Mutating a helical minibinder against S-formylglutathione hydrolase

The target is S-formylglutathione hydrolase from Cardiobacterium.

Target sequence: MNPLELLASHTSFKGEQRLYRHYADSLHRPLEVAIYLPVASLLKERPCAALYYLPGLQTNARLVASQSDYQRYANRYDTILVIPDLFNVYQGDDIARTDQYTREHQAIAAYLQDELPATLAAHFALAPGRGIMGYGFGGTLAIYHARSHPTSYHSASALAPWLGFIGTPWHAEHLAHVQLPEHFDPNAWYAAHPDAPPLPLWIDQGTDDDHLGNKIHLAAFETTVADRIASGEIWINWHKRYDHSFYFVHSHIREHFVFHSEHHDL

Starting binder sequence: MTREQRRLLNEIKRFIRVLQNFLESGPGEKDPEVREARRENLRRYAEKLLKEVGEELLEEFSDEQREVFLNF

Computed backbone of the complex, before any changes:
């Protein structure tokens, strides 16, 4: 695995927002990684927990890091926020980018599970385990990856994740030609694994999201995981008037830092 | 207050916000059967938390929070 090369660093909310690059052996390409280091990590007061943030298909690590003040919450909750720029090489609309993802999904899984954690451990003092979250498709991938590697993650969360779309008319019309990993859709995953051990999951969803009824079928997911909601394993929080946008993400991202911080100390 | 009590208190405060958002989002879900199923799942978890919280921690909530939590 290849070391991180620092490209830029800025003080933000007393910690540091950094942009790194390394050659990702798993992906056979250079990859940018935005990393926020809270003050506690910079001063080496103690190991801090990592939280992986997977952006949506149409954004990148630089934009996510510059368009929000999430650094305030990462610093407050002693979180090393890690944003690997997985999708910036993809082209086209969401469907085309989903297809490009499927062509390398095993390499992405190897990068997230093996290469990235080992690279980070070589550069930073990390608390054991980690959290993972994402927005849109990145939220879907965060849930899928956490369920595929449950001993590696203390918690998962998502903002407006695609889920429940497999087997719908929308899927048949738009994604039938795309060979997604088996049970990639979180609804399909949980339906197929009713006895899987609990993994804390937090989902935020806007009521005015125009992906409801196509990429997002949250009511179907709520039915599939009803017992896990009733036990407190899975929390689904609906937000009146919010749509599918970064404004929704920015409005609610603080709760994700709170959520993950409560689970990485367990 | 112990560390575990503080965690439970914070969890219930976050859960009360989930309940409040459910009540506010009502116009966003038109199917009464779906909405009732969603409410029932939340009610089941609220009952579980109520058994865990005990009377001592209930004093840490506002009147509005207690109303939402106890009457959901």
């Amino acid at each position: 695995m290849n070391p991180l090369e620092l490209l830029a660093s800025h003080t933000s909310f007393k910690g540091e927002q950094r942009l790194y690059r390394h050659y990702a052996d798993s992906l056979h390409r250079p990859l940018e990684v935005a990393i926020y280091l809270p003050v506690a990590s910079l001063l080496k007061e103690r190991p801090c927990a990592a939280l992986y943030y997977l952006p949506g298909l149409q954004t990148n690590a630089r934009l996510v890091a510059s368009q929000s003040d999430y650094q305030r919450y990462a610093n407050r909750y002693d979180t090393i926020l890690v944003i690997p720029d997985l999708f910036n090489v993809y082209q086209g609309d969401d469907i085309a980018r989903t297809d490009q993802y499927t062509r390398e999904h095993q390499a992405i899984a190897a990068y997230l599970q093996d290469e990235l954690p080992a690279t980070l451990a070589a550069h930073f003092a990390l608390a054991p385990g980690r959290g993972i979250m994402g927005y849109g498709f990145g939220g879907t991938l965060a849930i899928y990856h956490a369920r595929s590697h449950p001993t590696s993650y203390h918690s998962a969360s998502a903002l407006a994740p695609w889920l429940g779309f497999i087997g719908t008319p929308w899927h048949a019309e738009h994604l039938a030609h795309v060979q997604l990993p088996e049970h990639f859709d979180p609804n399909a995953w949980y339906a197929a694994h009713p006895d899987a051990p609990p993994l804390p999951l937090w989902i935020d969803q806007g009521t005015d999201d125009d992906h409801l009824g196509n990429k997002i079928h949250l009511a179907a997911f709520e039915t599939t995981v009803a017992d896990r909601i009733a036990s407190g394993e899975i929390w689904i929080n609906w937000h009146k008037r919010y749509d599918h946008s970064f404004y929704f993400v920015h409005s609610h991202i603080r709760e994700h830092f709170v959520f993950h911080s409560e689970h990485h100390d367990l | 207050m112990t560390r575990e009590q503080r965690r439970l208190l914070n969890e219930i405060k976050r859960f009360i916000r989930v309940l409040q958002n459910f009540l506010e989002s009502g116009p966003g879900e038109k199917d009464p059967e779906v909405r009732e199923a969603r409410r029932e799942n939340l009610r089941r978890y609220a009952e579980k938390l109520l058994k865990e919280v005990g009377e001592e921690l209930l004093e840490e909530f506002s009147d509005e929070q207690r109303e939402v939590f106890l009457n959901f």

Every structure and outcome here comes from a computed model of the complex, not from measurement.

The first step, Arg17→His/Ser25→Thr, is predicted to be severely damaging. Both residues lie in the binder's first helix, where Arg17 grazes target Asn237 and Ser25 grazes target Thr207, Trp238 and Lys240. The variant has no reliable placement on the target, a loss these faint contacts do not explain.

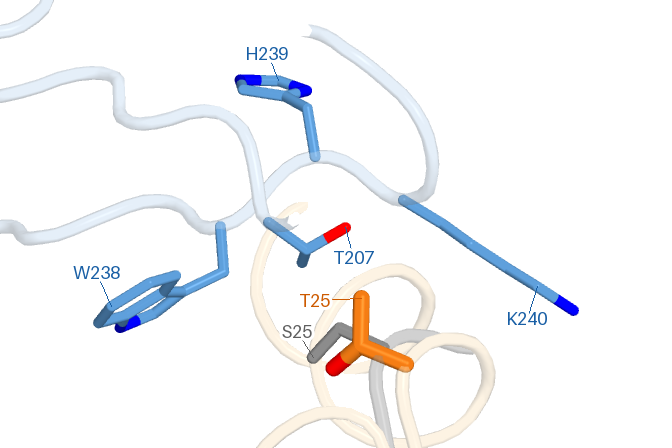
Ser25→Thr overlaid on the earlier pose near target Thr207, Trp238 and Lys240, with the old side chain gray, the new one orange and target residues blue. Here and below, any dashes link polar atoms that lie close in one sampled model; the text goes by what most predictions agree on, which may be fewer bonds.

Arg7→His/Asn21→Leu/Arg38→Asn/Tyr45→Trp is also predicted to be very damaging. In the starting binder, Arg7 rests on target Leu266, Asn21 hydrogen-bonds to target Asn237, Arg38 forms a salt bridge with target Glu222, and Tyr45 lies against target Ala230, Ser231, Gly232 and Trp235. Leucine's side chain cannot hydrogen-bond and asparagine has no charge, so the loss of both polar links may be what unsettles the complex.

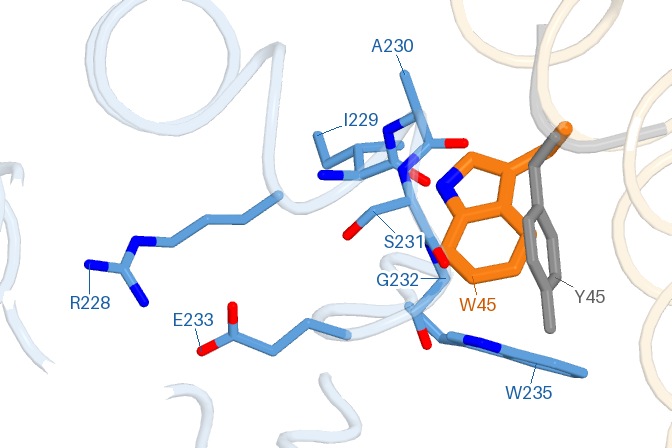
Tyr45→Trp overlaid near target Ala230, Ser231, Gly232 and Trp235.

The prediction for Arg7→Tyr/Arg14→Gln/Phe15→Trp/Asn21→Leu is again heavily damaging. Binder Arg14 and Phe15 both press on Trp235, an aromatic residue in a target strand, and Arg14 also reaches target Val258. A shorter side chain beside a bulkier one could spoil that fit, while the bond to target Asn237 is given up too.

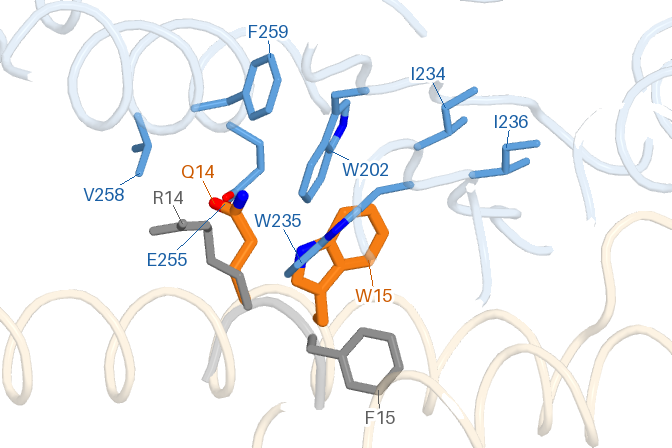
Arg14→Gln/Phe15→Trp overlaid near target Trp235 and Val258.

Arg14→Tyr/Glu24→Arg is predicted to be strongly damaging. Tyrosine replaces the flexible, charged chain on target Trp235 with a rigid ring, and arginine puts a positive charge where binder Glu24 brushes target Lys240. Either could account for the absence of a clear binding mode.

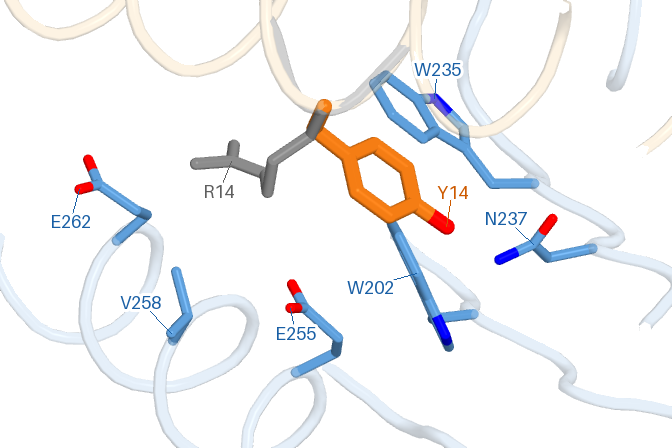
Arg14→Tyr overlaid near target Trp235, Glu255, Val258 and Glu262.

With Glu24→Tyr/Lys48→Gln, the predicted effect is likewise very damaging. Binder Glu24 only skims target Lys240, and Lys48, in the second helix, only skims target Ser231. Both mutations remove a charge, but such marginal contacts offer no clear explanation.

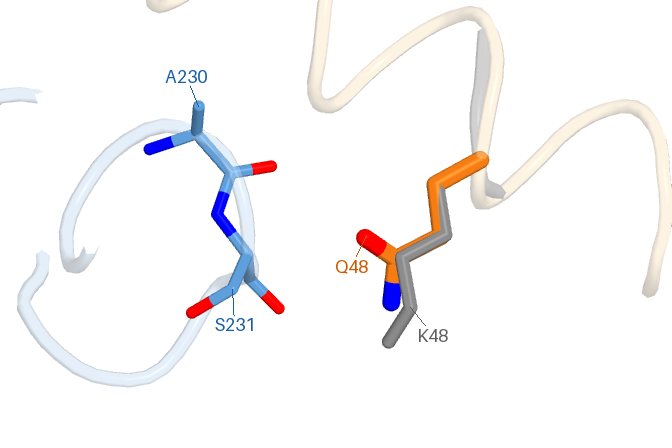
Lys48→Gln overlaid near target Ala230 and Ser231.

Tyr45→Phe/Lys48→Glu is predicted to be severely damaging. Phenylalanine keeps the ring that meets target Ala230 to Gly232 and Trp235 but lacks the hydroxyl, and glutamate reverses the charge beside target Ser231. No hydrogen bond to the target is seen for that hydroxyl, so the cause remains open.

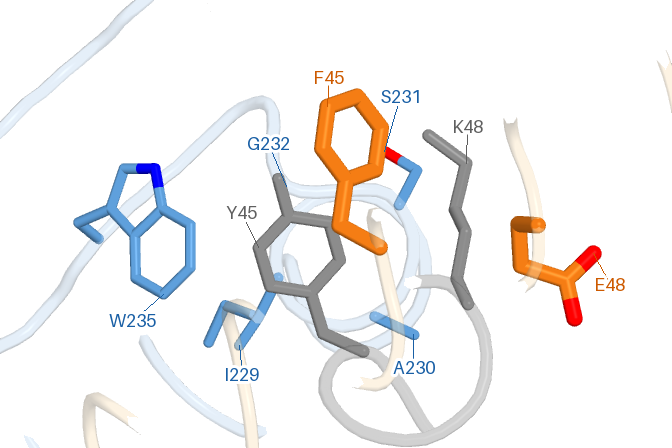
Tyr45→Phe/Lys48→Glu near target Ala230, Ser231, Gly232 and Trp235.

A strongly damaging effect is predicted for Arg3→Tyr/Phe15→Ile. Binder Arg3 makes only glancing contact with target Asp265, whereas Phe15 sits on target Trp235. Isoleucine is hydrophobic too, but its short, branched shape may cover the indole ring less well.

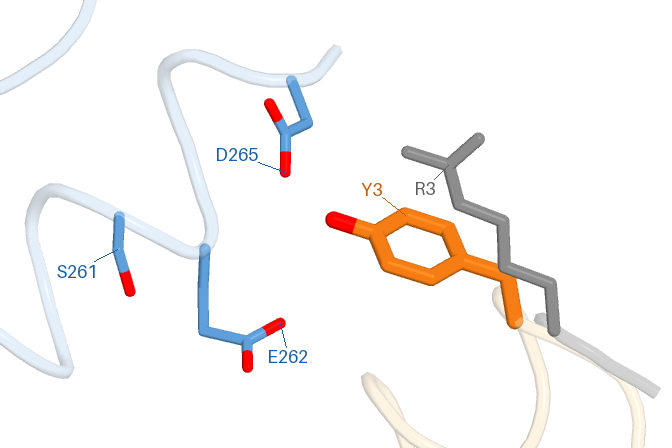
Arg3→Tyr overlaid near target Ser261, Glu262 and Asp265.

Glu11→Asp/Phe15→Leu/Asn21→Asp/Glu24→Asp is predicted to be highly damaging. Binder residues 11 and 15, both on target Trp235, become smaller, as does residue 24 near target Lys240. Aspartate at 21 also cannot donate a side-chain hydrogen bond to target Asn237 as asparagine can. The modelled complex becomes uncertain, perhaps through these losses combined.

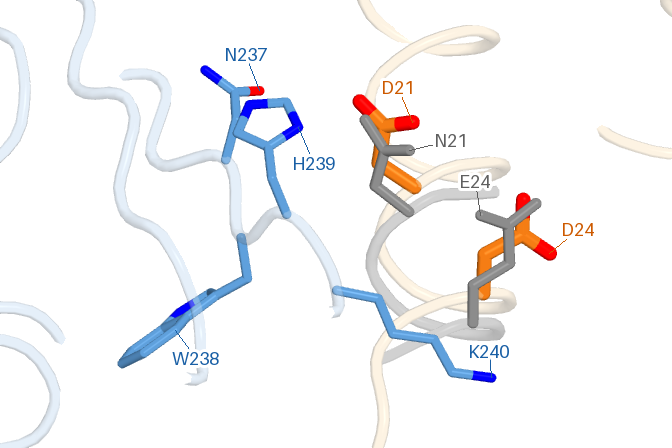
Asn21→Asp/Glu24→Asp near target Asn237 and Lys240.

For Glu11→Asp/Val18→Asn/Glu24→Gln/Val34→Ile, the prediction is severely damaging as well. Binder Val18 lies against target Trp235 and Asn237, and a polar amide there, with a shorter residue 11, plausibly weakens the cover over the tryptophan. Binder Glu24 and Val34 have only slight contacts to lose, with target Lys240 and Ala219. The starting design remains the running best.

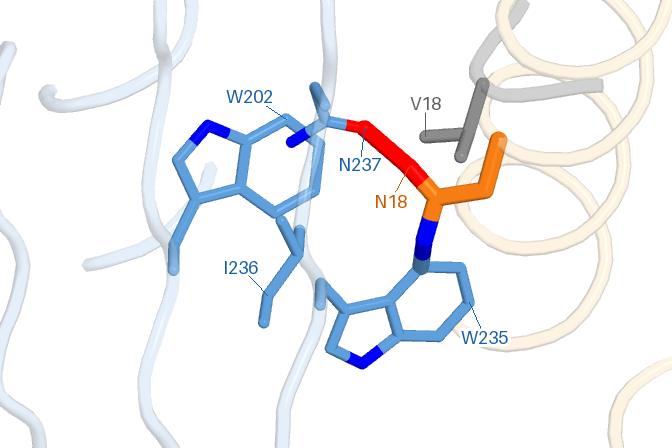
Val18→Asn near target Trp202, Trp235 and Asn237.

Glu11→Arg/Pro27→Gln/Gly28→Ala/Asn41→Leu is predicted to be strongly advantageous. In the binder's second helix, Leu41 meets the same target residues as asparagine did, Ala226 and Ile229, but offers these nonpolar helix residues a matching surface. In the binder's loop, Ala28 settles against target Thr207, which glycine hardly reached, while residue 27 has no lasting contact before or after. Arg11 lies on target Trp235, as glutamate did. The hydrophobic match at 41 is a plausible contributor, though no mutation is tested alone. All four are carried forward as the running best.

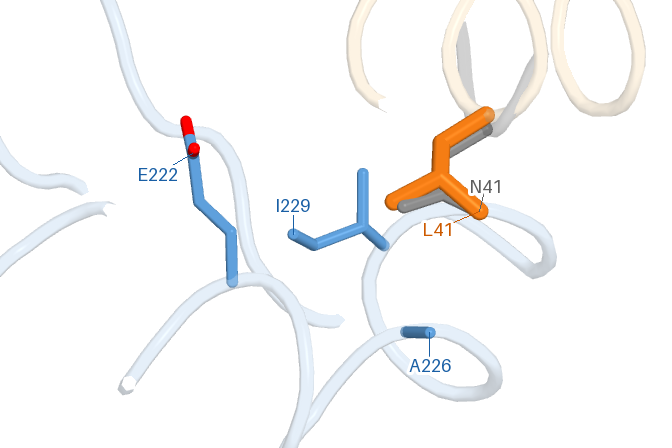
Asn41→Leu near target Glu222, Ala226 and Ile229.

On this background, Arg11→Gln/Arg14→Pro/Arg17→Gln/Arg38→Ser is predicted to be very damaging. In the running best, Arg14, Arg17 and Arg38 form salt bridges with target Glu262, Glu255 and Glu222 respectively, and Arg11 and Arg14 flank target Trp235. The mutations remove all these positive charges, and proline may also distort the first helix.

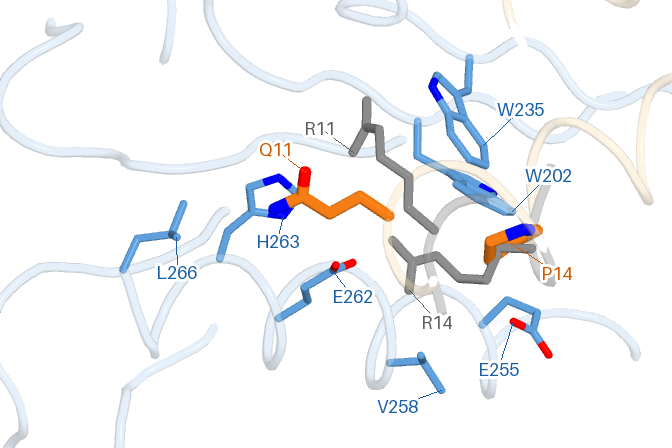
Arg14→Pro/Arg11→Gln overlaid near target Trp235, Glu255 and Glu262.

Glu24→Asp/Ala28→His is predicted to be tolerated, with essentially no change. Binder Asp24 makes fuller contact with target Lys240, His28 keeps the contact with target Thr207, and Arg7 gains a hydrogen bond to the backbone of target Asp265. This edge seems to accept some variation, but the added contacts bring no benefit and the running best stands.

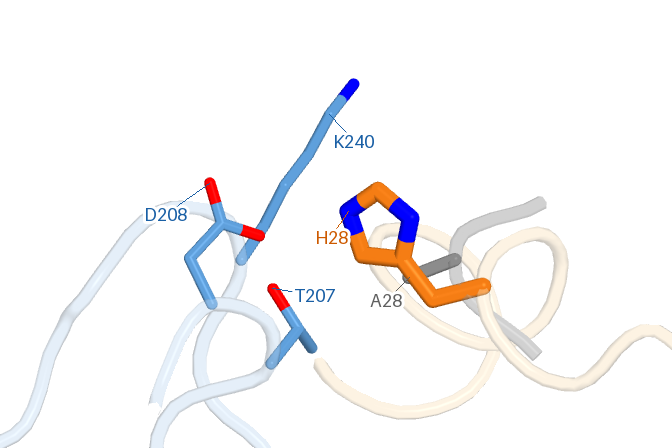
Ala28→His near target Thr207, Asp208 and Lys240.

Arg7→Met/Arg14→Leu/Val18→Ile/Tyr45→Phe is predicted to be heavily damaging. The first two mutations remove the binder's links to target Glu262, a hydrogen bond from Arg7 to its backbone and a salt bridge from Arg14. The other two subtly reshape the surface facing target Trp235. Added hydrophobicity apparently does not make up for those changes.

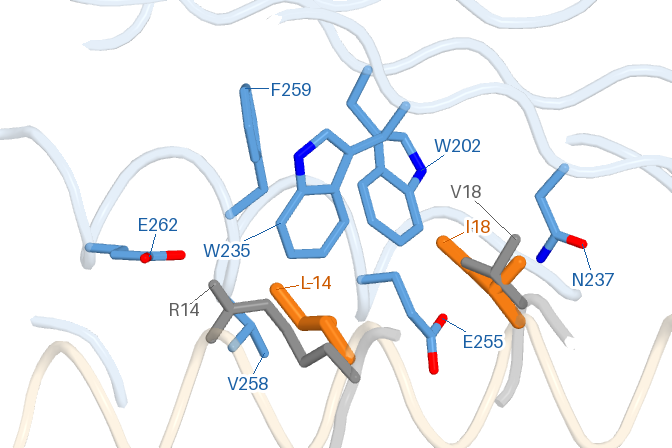
Arg14→Leu/Val18→Ile near target Trp235, Asn237 and Glu262.

The prediction for Arg11→Glu/Phe15→Met is that it is tolerated, about level with the running best. Binder Glu11 leaves target Trp235, while Met15 stays on it, perhaps because its flexible chain adapts to the ring. The binder shifts: Arg14 and Val18 reach target Trp202, Ser25 moves from target Lys240 to Trp238, Ala28 leaves target Thr207, and Asn21 no longer presses on target Asn237. Arg11 thus seems dispensable, at least alongside Met15. Neither mutation is kept.

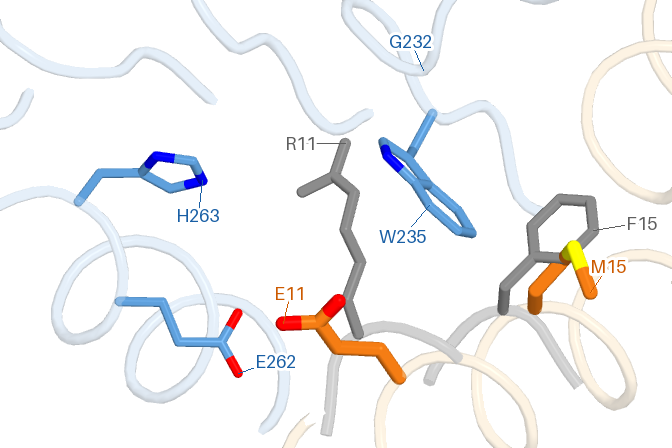
Arg11→Glu/Phe15→Met near target Gly232, Trp235 and Glu262.

Glu24→Tyr/Ser25→Tyr/Arg38→Thr/Tyr45→Phe is predicted to be severely damaging. Two large rings replace binder residues beside target Lys240 and may crowd it, and the ring on target Trp235 loses its hydroxyl. Threonine, short and neutral, cannot reproduce Arg38's salt bridge with target Glu222 and is unlikely to match its reach to target Trp238.

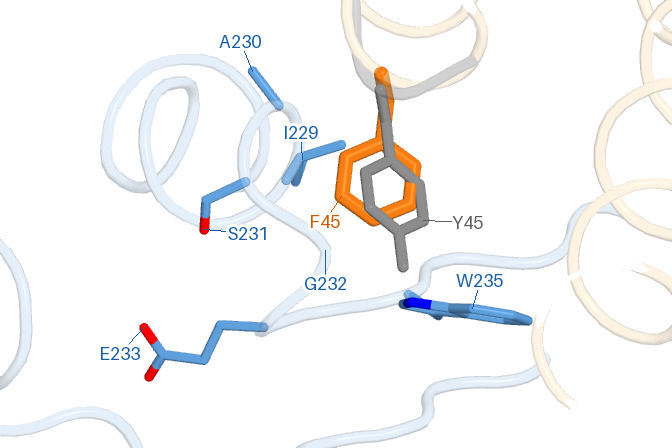
Tyr45→Phe overlaid near target Ala230, Ser231, Gly232 and Trp235.

Asp31→Gln/Val53→Leu is predicted to be advantageous. Asp31, in the binder's loop, has no persistent target contact, whereas Gln31 rests on target Ala219 and hydrogen-bonds to target Glu222. A longer, neutral amide can donate to a carboxylate that would repel aspartate, which may explain the gain. Residue 53 stays clear of the target, though an indirect effect is possible. The binder also shifts, so that Arg14 adds a salt bridge with target Glu255 and Phe22 and Ser25 meet target Trp238. It gives up packing against target Thr207 and Lys240, and that of Asn21 against target Asn237. Both mutations enter the running best.

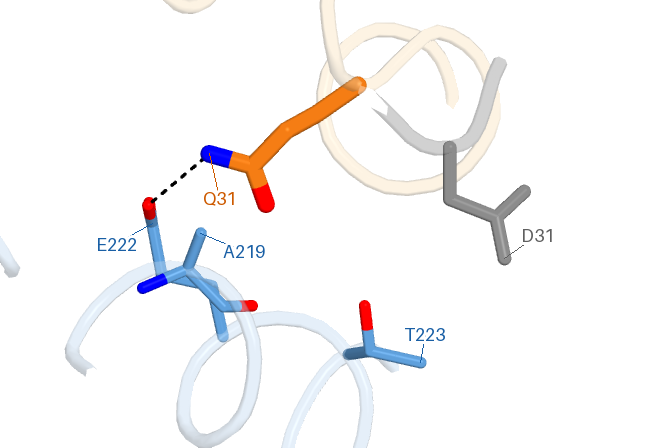
Asp31→Gln near target Ala219, Glu222 and Thr223, with the old binder laid onto the new pose.

Arg14→Tyr/Asn21→Tyr/Ser25→Leu/Val34→Pro is predicted to be strongly damaging. Binder Arg14 now lies against target Trp202, Trp235 and Val258 while pairing with Glu255 and Glu262, a double role that neutral tyrosine cannot fill. Larger side chains replace Asn21, bonded to target Asn237, and Ser25, on target Trp238. Proline may also strain the second helix where Val34 meets target Glu222.

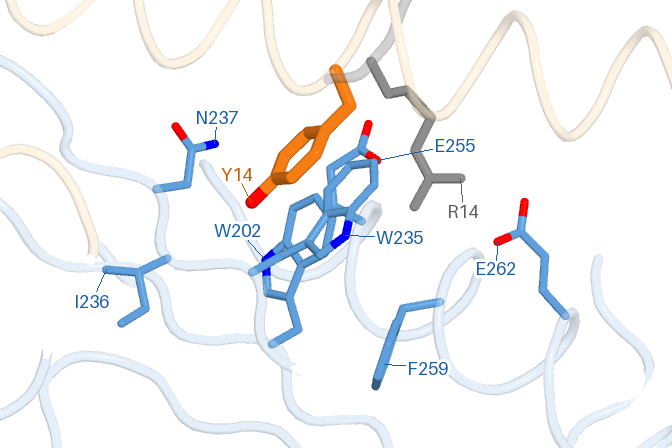
Arg14→Tyr overlaid near target Trp202, Trp235, Glu255 and Glu262.

The best design overall carries Glu11→Arg/Pro27→Gln/Gly28→Ala/Asp31→Gln/Asn41→Leu/Val53→Leu. It is predicted to be far better than the start, and its interface is modelled with confidence.

Final binder sequence: MTREQRRLLNRIKRFIRVLQNFLESGQAEKQPEVREARRELLRRYAEKLLKELGEELLEEFSDEQREVFLNF

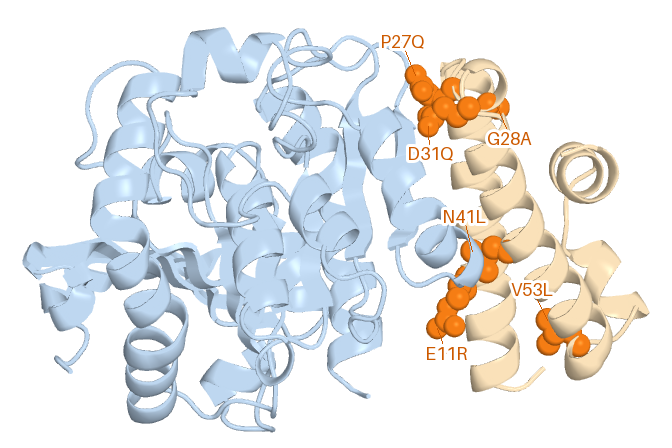
The final complex, with the target pale blue, the binder pale orange and side chains that differ from the start as orange spheres.

The predictions favor a binder that surrounds target Trp235, here with residues 11, 14, 15, 18 and 45. They favor phenylalanine or methionine at 15, valine at 18 and tyrosine at 45, while 11 seems more flexible. Binder Phe22, Ser25 and Gln27 cover target Trp238, and nonpolar Ala37 and Leu41 suit the patch formed by target Ala226, Ile229, Ala230 and Gly232.

Around this packing, the predictions favor positive charges and hydrogen-bond donors: binder Arg14 for target Glu255 and Glu262, Arg38 for Glu222 and the Ile236 backbone, Gln31 for Glu222, and Asn21 for Asn237. They argue against removing either arginine's charge, replacing Asn21 or Tyr45, enlarging Ser25, or putting proline in the contacting helices. Because mutations always come in groups, these preferences are inferences from combinations.